# Nanobody mutations at the interface with a Bacillota amidase

The starting design was a 121-residue nanobody modelled against an N-acetylmuramoyl-L-alanine amidase from Bacillota, on a surface made mostly of loops. All structures and binding effects described here were inferred by computation, not observed experimentally.

Target sequence: MADRIQDFIPAGRNNRPGTAIQGPNYVTVHDTANSSKGANALSHAKYLKGSAAAALPVSWHFTVDDTRVVQHLPVSEHGWHAGDGNGPGNRGSIGIEICENADGIRSKAEANAAALIAGLLRQLGLPITAVVQHNRWSGKNCPHTFRSRPDGWESFLQQIKALLGDPVEPEPKPEPEPEKPEEEGEPMTEAERQQFDALVKRVTELEAKHSMAVPAWAKTAVVAAVAAGVIDTPEGGSLDFYRLLTVLYRKGLL

Starting nanobody: EVQLVESGGGLVQPGGSLRLSCAASGFTFSSYDMGWFRQAPGQEREFVAAIYKDGGGHDYSDSAEGRFTISRDNAKNTVYLQMNSLKPEDTGVYFCARINLHGHLFPEPVWGQGTQVTVSS

Here is the predicted structure of the unmutated complex.
């Protein structure tokens, strides 16, 4: 179970407006888009409380990493996380940032976020359909990690559903080991099975090349590209994307 | 060197309008979020409006919502603030800023020099 910490942004700053949240009617999921070592939930709390963030319209309710959940705003106040002005994202949703730090385990951060969200849905009386992406509000490609994985978002919602205790529809009573198949359709031939397996392998390999974690060999180039402001979503890029960034970095173009 | 140069401030009567401009140089303008902030004498700098780099979003303070409109022209490296229905409490120095509303590799905004807006009868 992740450690739960309250570390609120001081009142009276631009990034803590103090205005009551409307509803809330949604829980909005973001990625932090920061793969740097040490960019964990406590680091984001330090940022939000620091002078750089104090003047900006930037705030959210929770940051989640692989060991901690840090709360930055009371759930009774709205934040500045959705990019929709006075729209329902900023004014009516709880903002959750899931960390991507290189020294963390992303799958564990996602599990901790699912547990947090399940608890919030119960506390606030909200259905699973209230859990939405930042993309819903502004069209930004966020949360990019879930958006770039096959079935990534749906799988995340299923994790939350499982924690809410929704019953899985019971499977029909298993047939005794008769080994006699029911005649409901023809099984695939051996040749068809081999083709299917080959296609699955090819699709899996293609998907891995089109959305991946920042490779170790590209890290320096990605950091430089983010620092130069030429990219804002370092995770979930393709193999070719990272190769090209590395070429640009080596050429001194970043 | 990053430079942000505001213009368009002035004296205006209540209910009037002004359009502020901020000319940016020394960085790839289209790669950054931009914002407008204001400061009255003796007060902390106050958020007014922000616009995302990709044109996908904008935020306004409660006091600006409905009266002010932020926009950007990436071809001219310029961000604008159209201010309508101006009130005396809008008086202050308005600063343009290069900001980052996501990511933490740029913790400090870069500020312009400011342009004075005075709303008075």
């Amino acid at each position: 179970m992740a450690d739960r910490i309250q570390d609120f942004i001081p009142a009276g700053r631009n990034n803590r407006p103090g205005t009551a949240i409307q509803g809330p009617n949604y829980v909005t999921v973001h990625d932090t888009a920061n793969s740097s070592k040490g960019a964990n939930a406590l680091s984001h709390a330090k940022y939000l409380k620091g002078s750089a963030a104090a003047a900006l319209p930037v705030s959210w309710h929770f940051t989640v990493d692989d060991t901690r959940v840090v709360q930055h705003l009371p759930v009774s106040e709205h934040g500045w996380h959705a990019g929709d002005g006075n729209g329902p994202g900023n004014r009516g949703s709880i903002g959750i940032e899931i960390c991507e730090n290189a020294d963390g385990i992303r799958s564990k951060a996602e599990a901790n976020a699912a547990a947090l969200i399940a608890g919030l849905l119960r506390q606030l009386g909200l259905p699973i359909t209230a859990v939405v992406q930042h993309n819903r509000w502004s069209g930004k490609n966020c949360p990019h990690t879930f958006r770039s994985r096959p079935d990534g978002w749906e799988s995340f919602l299923q994790q939350i559903k499982a924690l809410l205790g929704d019953p899985v529809e019971p499977e029909p009573k298993p047939e005794p080991e008769p080994e006699k198949p029911e005649e409901e359709g023809e099984p695939m031939t051996e040749a068809e099975r081999q083709q299917f397996d080959a296609l699955v392998k090819r699709v899996t390999e293609l998907e891995a090349k089109h959305s991946m974690a920042v490779p170790a060999w590209a890290k320096t180039a990605v950091v430089a590209a983010v620092a130069a402001g030429v990219i804002d979503t370092p995770e979930g890029g393709s193999l070719d994307f990272y190769r090209l960034l590395t070429v640009l970095y080596r050429k001194g173009l970043l | 060197e990053v430079q942000l140069v505001e213009s368009g401030g002035g004296l205006v009567q209540p209910g009037g309008s002004l359009r502020l401009s901020c000319a940016a140089s020394g960085f790839t303008f289209s790669s950054y979020d931009m914002g407008w902030f204001r400061q009255a004498p003796g007060q902390e700098r106050e958020f007014v409006a922000a616009i995302y780099k990709d044109g996908g979003g904008h935020d306004y303070s409660d006091s600006a919502e409905g009266r002010f409109t932020i926009s950007r022209d990436n071809a001219k490296n310029t961000v604008y603030l159209q201010m309508n229905s101006l009130k005396p409490e809008d008086t202050g120095v308005y600063f343009c800023a290069r900001i980052n509303l996501h990511g933490h590799l740029f913790p400090e905004p870069v500020w312009g020099q400011g342009t004075q807006v005075t709303v008075s009868s």

Numbering is sequential along each chain and follows no antibody scheme. The nanobody's CDR2 lay along target Trp80, Gly83 and Gly85, while CDR3 reached target Asn34, Tyr47, Ala52, Leu56, Pro57 and Lys140. The framework took part too: binder Phe37 and Phe47 rested on target Leu56 and Pro57, respectively, and binder Asp62 formed a salt bridge with target Arg91.

Each mutant was built on the working design, meaning the best nanobody up to that point.

## Ala50 to Trp and His102 to Gln

Binder Ala50 in CDR2 grazed target Pro57, and His102 in CDR3 hydrogen-bonded to target Lys140. The double mutant was a poorer predicted binder and was dropped. It gave no reliable pose, so crowding by tryptophan and loss of the histidine contact remained only possibilities.

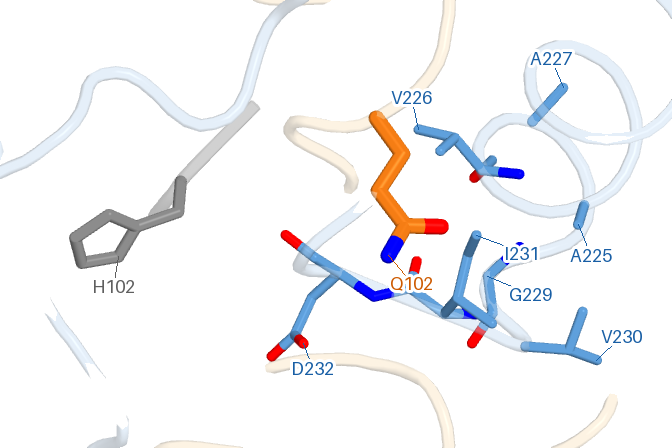
His102 to Gln, with the mutant laid onto the earlier pose, showing the old side chain in gray, the new one in orange and target residues including Ala225, Val230 and Asp232 in blue. Dashes in these pictures mark polar contacts in a single prediction; some don't hold up in repeat predictions, and the text doesn't count them.

## Asn100 to Val and Pro107 to Glu

Both CDR3 residues were peripheral, with Asn100 brushing target Tyr47 and Leu56, and Pro107 brushing target Ala52. Predicted affinity increased greatly, and this became the working design.

The new side chains made equally light contact, but binder Phe106 now settled against target Ser43. The pair may have helped by reshaping the loop, though neither mutation could be credited alone.

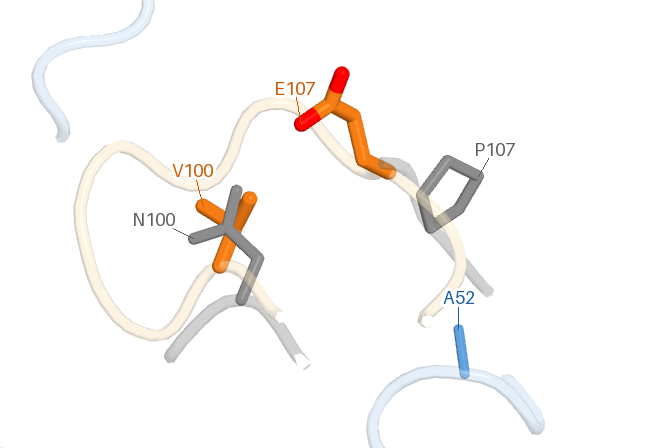
Asn100 to Val and Pro107 to Glu, with target Ala52.

## Gly55 to Asp and Pro109 to Leu

Gly55 in CDR2 had no consistent target contact, whereas Pro109 in CDR3 sat on target Ala52 and Leu56. These mutations were predicted to weaken binding greatly and were discarded. No dependable pose emerged. Glycine and proline both have unusual backbone preferences, so either replacement could have disturbed a loop.

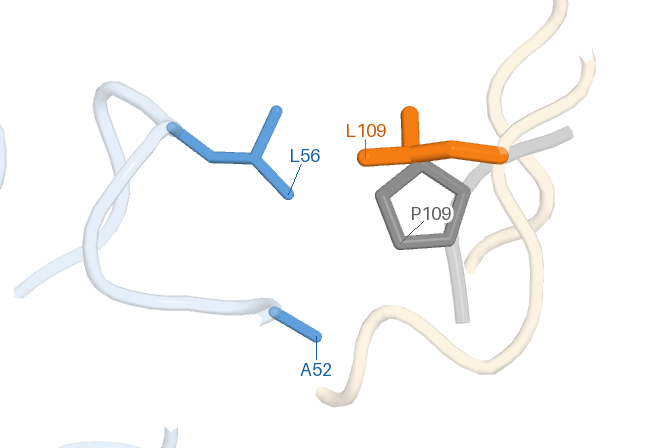
Pro109 to Leu, with target Ala52 and Leu56.

## Glu108 to Asp

In the working design, Glu108 of CDR3 leaned on target Ala52. Shortening it left predicted affinity essentially unchanged, so glutamate stayed. Aspartate kept the charge but scarcely reached Ala52, suggesting that this contact mattered little.

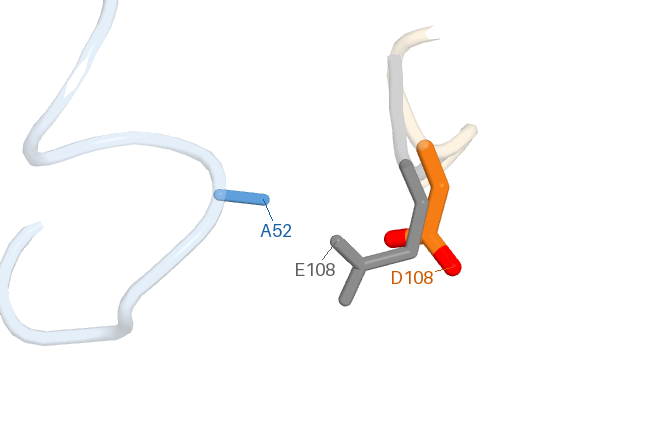
Glu108 to Asp, with target Ala52.

## His58 to Asn

His58 in CDR2 was hydrogen-bonded to target Gly83, backbone to backbone. The asparagine mutant was a better predicted binder and became the working design.

Asn58 paired with the main chain of target Gly85 as well as Gly83, although binder Tyr52 lost a contact with target Lys140. Because the bonds came from the backbone, the side chain probably acted indirectly, perhaps by making the bound conformation easier to adopt.

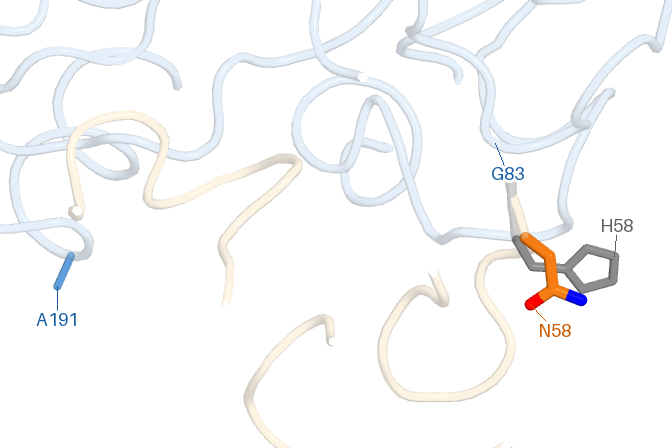
His58 to Asn, with target Gly83 and Ala191.

## Asp59 to His and Phe106 to Trp

Asp59 in CDR2 lay against target Trp80 and Gly83 and hydrogen-bonded to Asn90 and the Gly85 backbone. Phe106 in CDR3 nestled among target Ala39, Ser43, His44 and Tyr47. Predicted affinity decreased, and neither mutation was kept.

His59 touched target Pro57, Trp80 and Gly83 without the aspartate's hydrogen bonds, and Trp106 retained only Ser43 and His44. Binder Phe47 also lost target Trp80, and Pro109 lost target Ala52. Either larger side chain could have spoiled the fit.

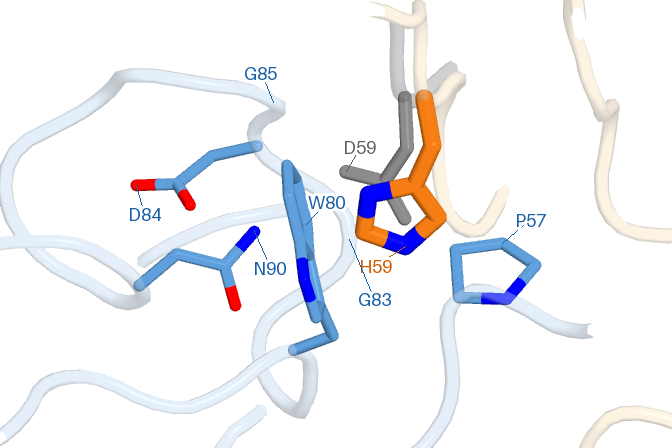
Asp59 to His, with target Pro57, Trp80, Gly83, Gly85 and Asn90.

## Tyr52 to Thr and Asn58 to Thr

In CDR2, Tyr52 covered target Gly83, and Asn58 made the backbone pairing with target Gly83 and Gly85. The mutant was a poorer predicted binder and was set aside.

Thr58 preserved the pairing, but Thr52 had no lasting contact. Binder Gly56 lost its backbone hydrogen bond to target Ser138, and Pro109 came away from target Ala52 and Leu56. Removing the aromatic ring plausibly contributed, but its effect was not isolated.

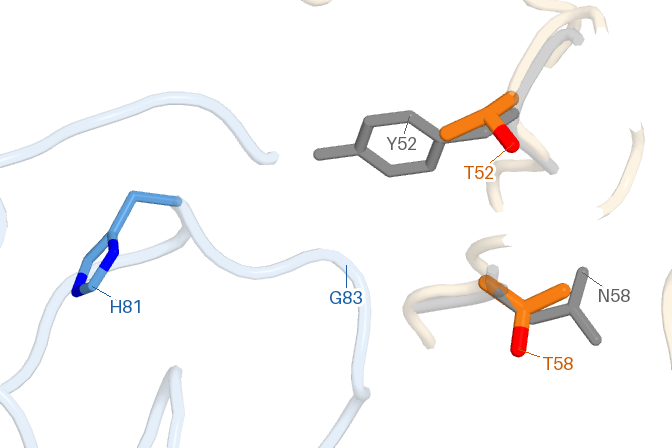
Tyr52 to Thr and Asn58 to Thr, with target His81 and Gly83.

## Asp59 to His and Glu108 to Met

Binder Asp59 hydrogen-bonded to target Gly85 and Asn90, while Glu108 rested on target Ala52. Predicted affinity decreased sharply, leaving the working design as it was.

Met108 still contacted Ala52. As in the earlier His59 mutant, the aspartate's hydrogen bonds vanished, binder Phe47 left target Trp80, and binder Gly103 gained a backbone bond to target Asn34. The repetition suggested that this site suited a compact hydrogen-bond acceptor at binder position 59, though methionine may have added its own cost.

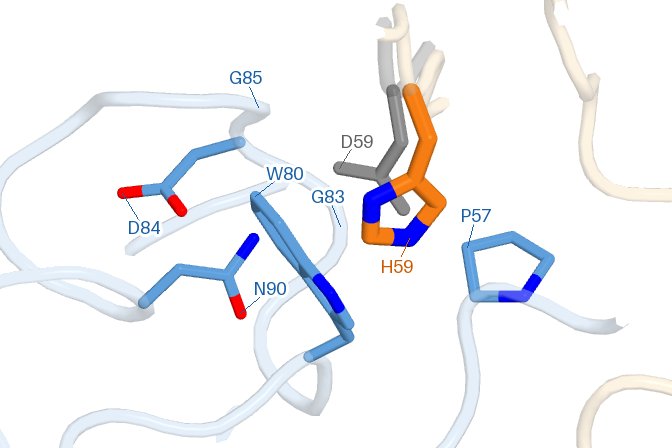
Asp59 to His, shown with target Pro57, Trp80, Gly83 through Gly85, and Asn90.

## Phe106 to Tyr

The ring of binder Phe106 contacted target Ala39, Ser43, His44 and Tyr47. Adding a hydroxyl was predicted to weaken binding, so phenylalanine stayed.

Tyr106 hydrogen-bonded to the side chain and backbone of Ser43 and still met Tyr47, but gave up Ala39 and His44. A hydroxyl must shed water to enter an interface, and the new bonds probably failed to repay that cost and the lost packing.

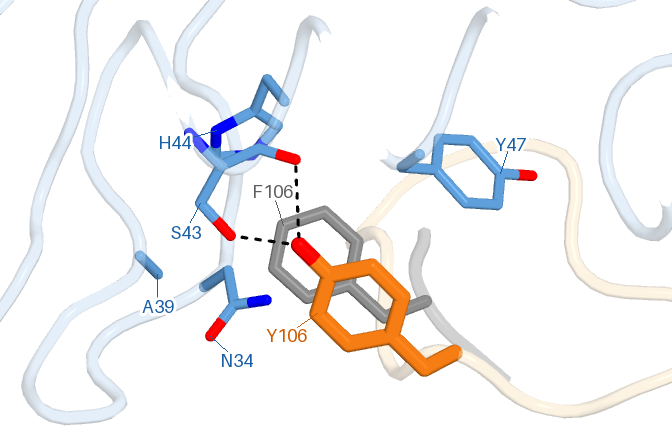
Phe106 to Tyr, with target Asn34, Ala39, Ser43, His44 and Tyr47.

## Gly55 to Arg and Pro109 to Asn

Binder Gly55 just reached target Ser138, and Pro109 lay on target Ala52 and Leu56. This mutant was a poorer predicted binder and was not carried forward.

The pose shifted. The Arg55 backbone bonded to target Ser138 and Lys140, and Asn109 bonded to the Ala52 backbone. However, the proline's packing disappeared, as did that of binder Phe47 on target Trp80 and binder Leu101 on target Pro57. The new contacts apparently did not make up for the nonpolar ones lost.

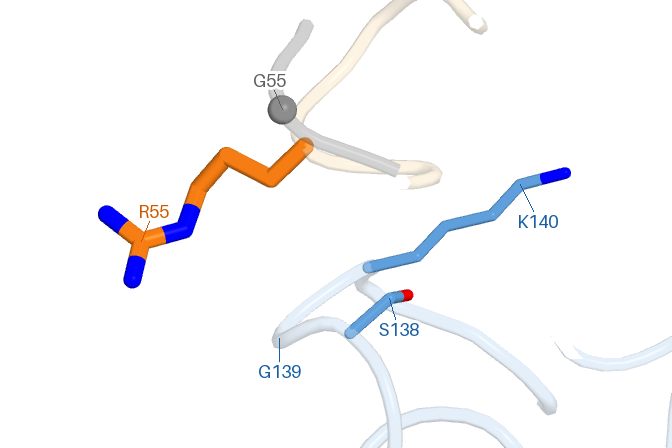
Gly55 to Arg, with the old binder laid onto the new pose, beside target Ser138, Gly139 and Lys140.

## His102 to Val

In the working design, His102 hydrogen-bonded to target Glu97, Lys140 and the Asp31 backbone. Valine decreased predicted affinity and was rejected.

Val102 kept only nonpolar contact with Lys140, and neighbouring binder Gly103 lost its backbone pairing with target Thr32. This polar site probably needed the donor and acceptor nitrogens that histidine offers and valine's side chain lacks.

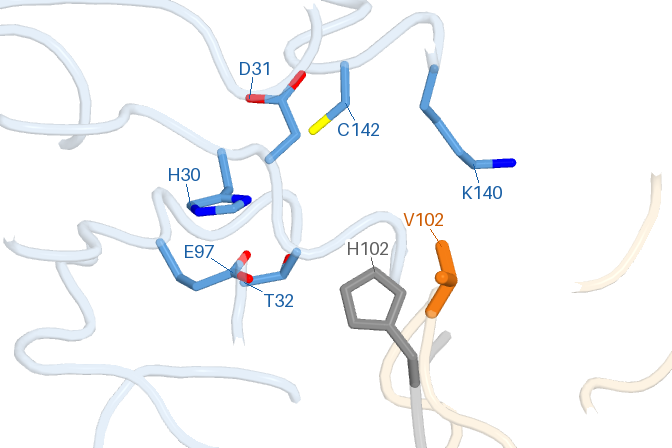
His102 to Val, with target His30, Asp31, Thr32, Glu97, Lys140 and Cys142.

## Gly57 to Arg and Leu101 to Arg

Gly57 in CDR2 skimmed target Gly83, and Leu101 in CDR3 pressed against target Pro57. The mutant was a far poorer predicted binder and was dropped. Without a trustworthy pose, contacts could not explain this, but a long, charged side chain might have fitted badly at either the glycine position or the hydrophobic patch.

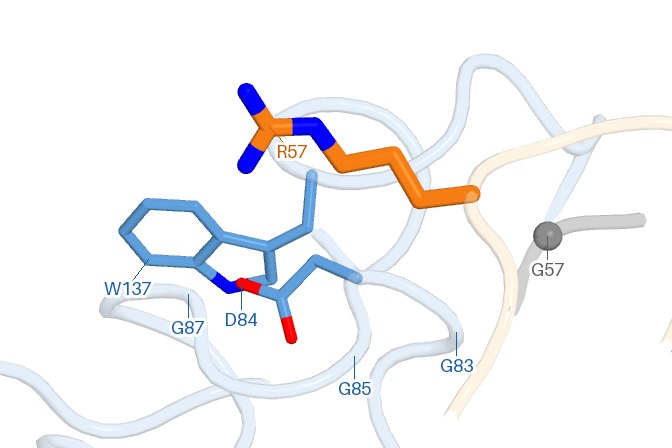
Gly57 to Arg, with target Gly83, Asp84, Gly85, Gly87 and Trp137.

## Asn58 to Thr

Binder Asn58, paired with the backbones of target Gly83 and Gly85, was now mutated alone. Threonine was predicted to weaken binding, so asparagine remained.

The pairing survived, so local contacts did not explain the result. Farther away, binder Gly103 lost target Thr32 and Phe106 lost target Ala39, while Glu108 gained a hydrogen bond to target Ser51. The beta-branched threonine may have subtly altered how the nanobody sat.

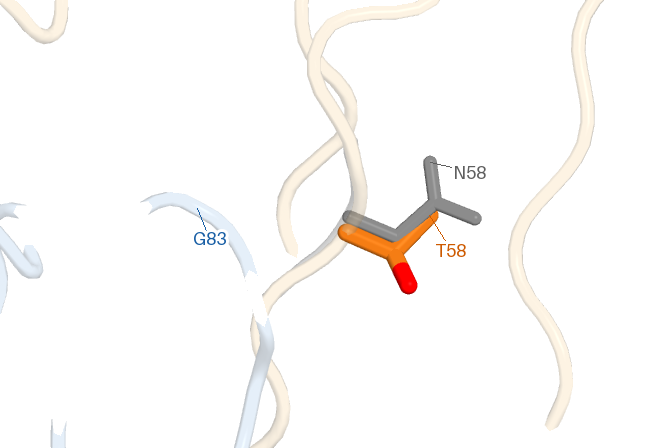
Asn58 to Thr, with target Gly83.

## Ile99 to Met

Ile99 in CDR3 made hydrophobic contact with target Leu56. Predicted affinity decreased with methionine, and isoleucine was retained.

Met99 still touched Leu56, now joined by binder Leu101, but the bond between binder Gly103 and target Thr32 was again absent. The stiffer isoleucine may have supported the loop better.

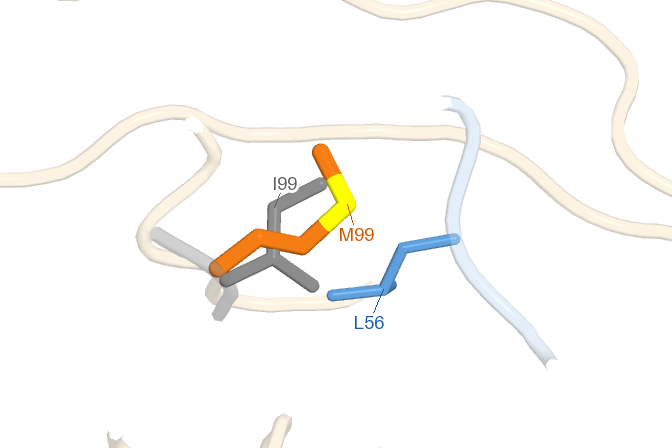
Ile99 to Met, with target Leu56.

## Tyr52 to Trp

Binder Tyr52 rested on target Gly83. Tryptophan was predicted to strengthen binding and entered the working design.

Trp52 kept Gly83 and extended to target His134 and Lys140, while binder Leu101 gained target Val58. The broader ring likely covered more of this surface, consistent with the small threonine having lost contact here.

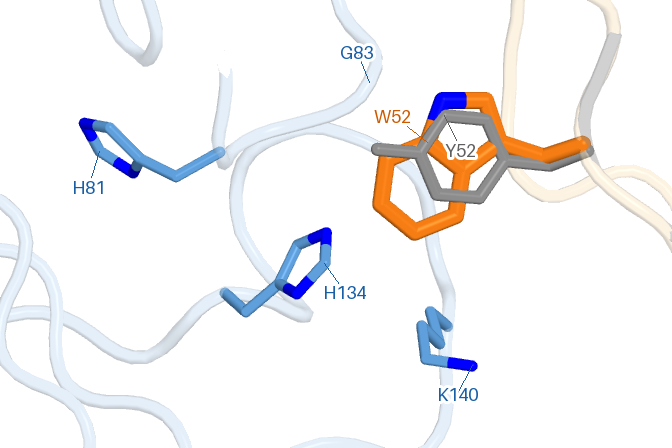
Tyr52 to Trp, with target His81, Gly83, His134 and Lys140.

## The resulting design and what the predictions favor

The best design overall combined Tyr52 to Trp, His58 to Asn, Asn100 to Val and Pro107 to Glu. It was a far better predicted binder than the start, with a confidently modelled interface.

Final nanobody: EVQLVESGGGLVQPGGSLRLSCAASGFTFSSYDMGWFRQAPGQEREFVAAIWKDGGGNDYSDSAEGRFTISRDNAKNTVYLQMNSLKPEDTGVYFCARIVLHGHLFEEPVWGQGTQVTVSS

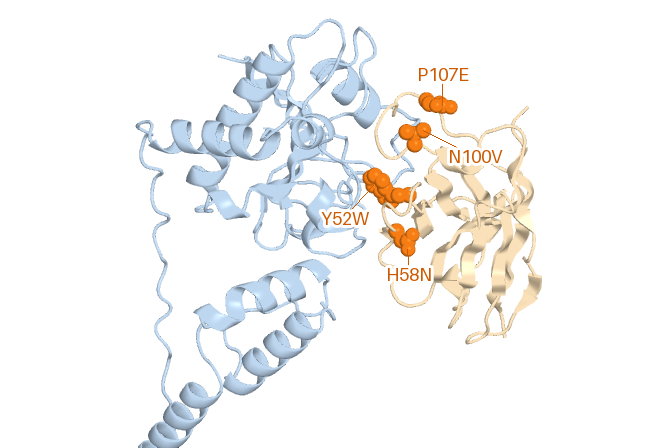
The whole final complex, with the target in pale blue, the binder in pale orange and the side chains that differ from the start as orange spheres.

In CDR2, the predictions favor a large aromatic at position 52, against target Gly83, His134 and Lys140, and asparagine at 58, where the backbones pair. They also appear to favor aspartate at 59 for bonding to target Gly85 and Asn90, although it was changed only in double mutants.

In CDR3, they favor histidine at 102 for the polar site around target Asp31 and Glu97, and phenylalanine at 106 against the target helix bearing Ser43, His44 and Tyr47. Val100 and Glu107 are supported as a pair, and position 108 tolerates either acidic residue. Binder Ile99, Leu101 and Pro109, with framework Phe37 and Phe47, supply nonpolar cover for the target stretch from Ala52 to Val58.

The predictions argue against trading snug nonpolar packing for extra hydrogen bonds, or removing the polar side chain at 102. On the less direct evidence of double mutants, they also favor leaving binder Gly55, Gly57 and Pro109 alone and keeping charge away from position 101.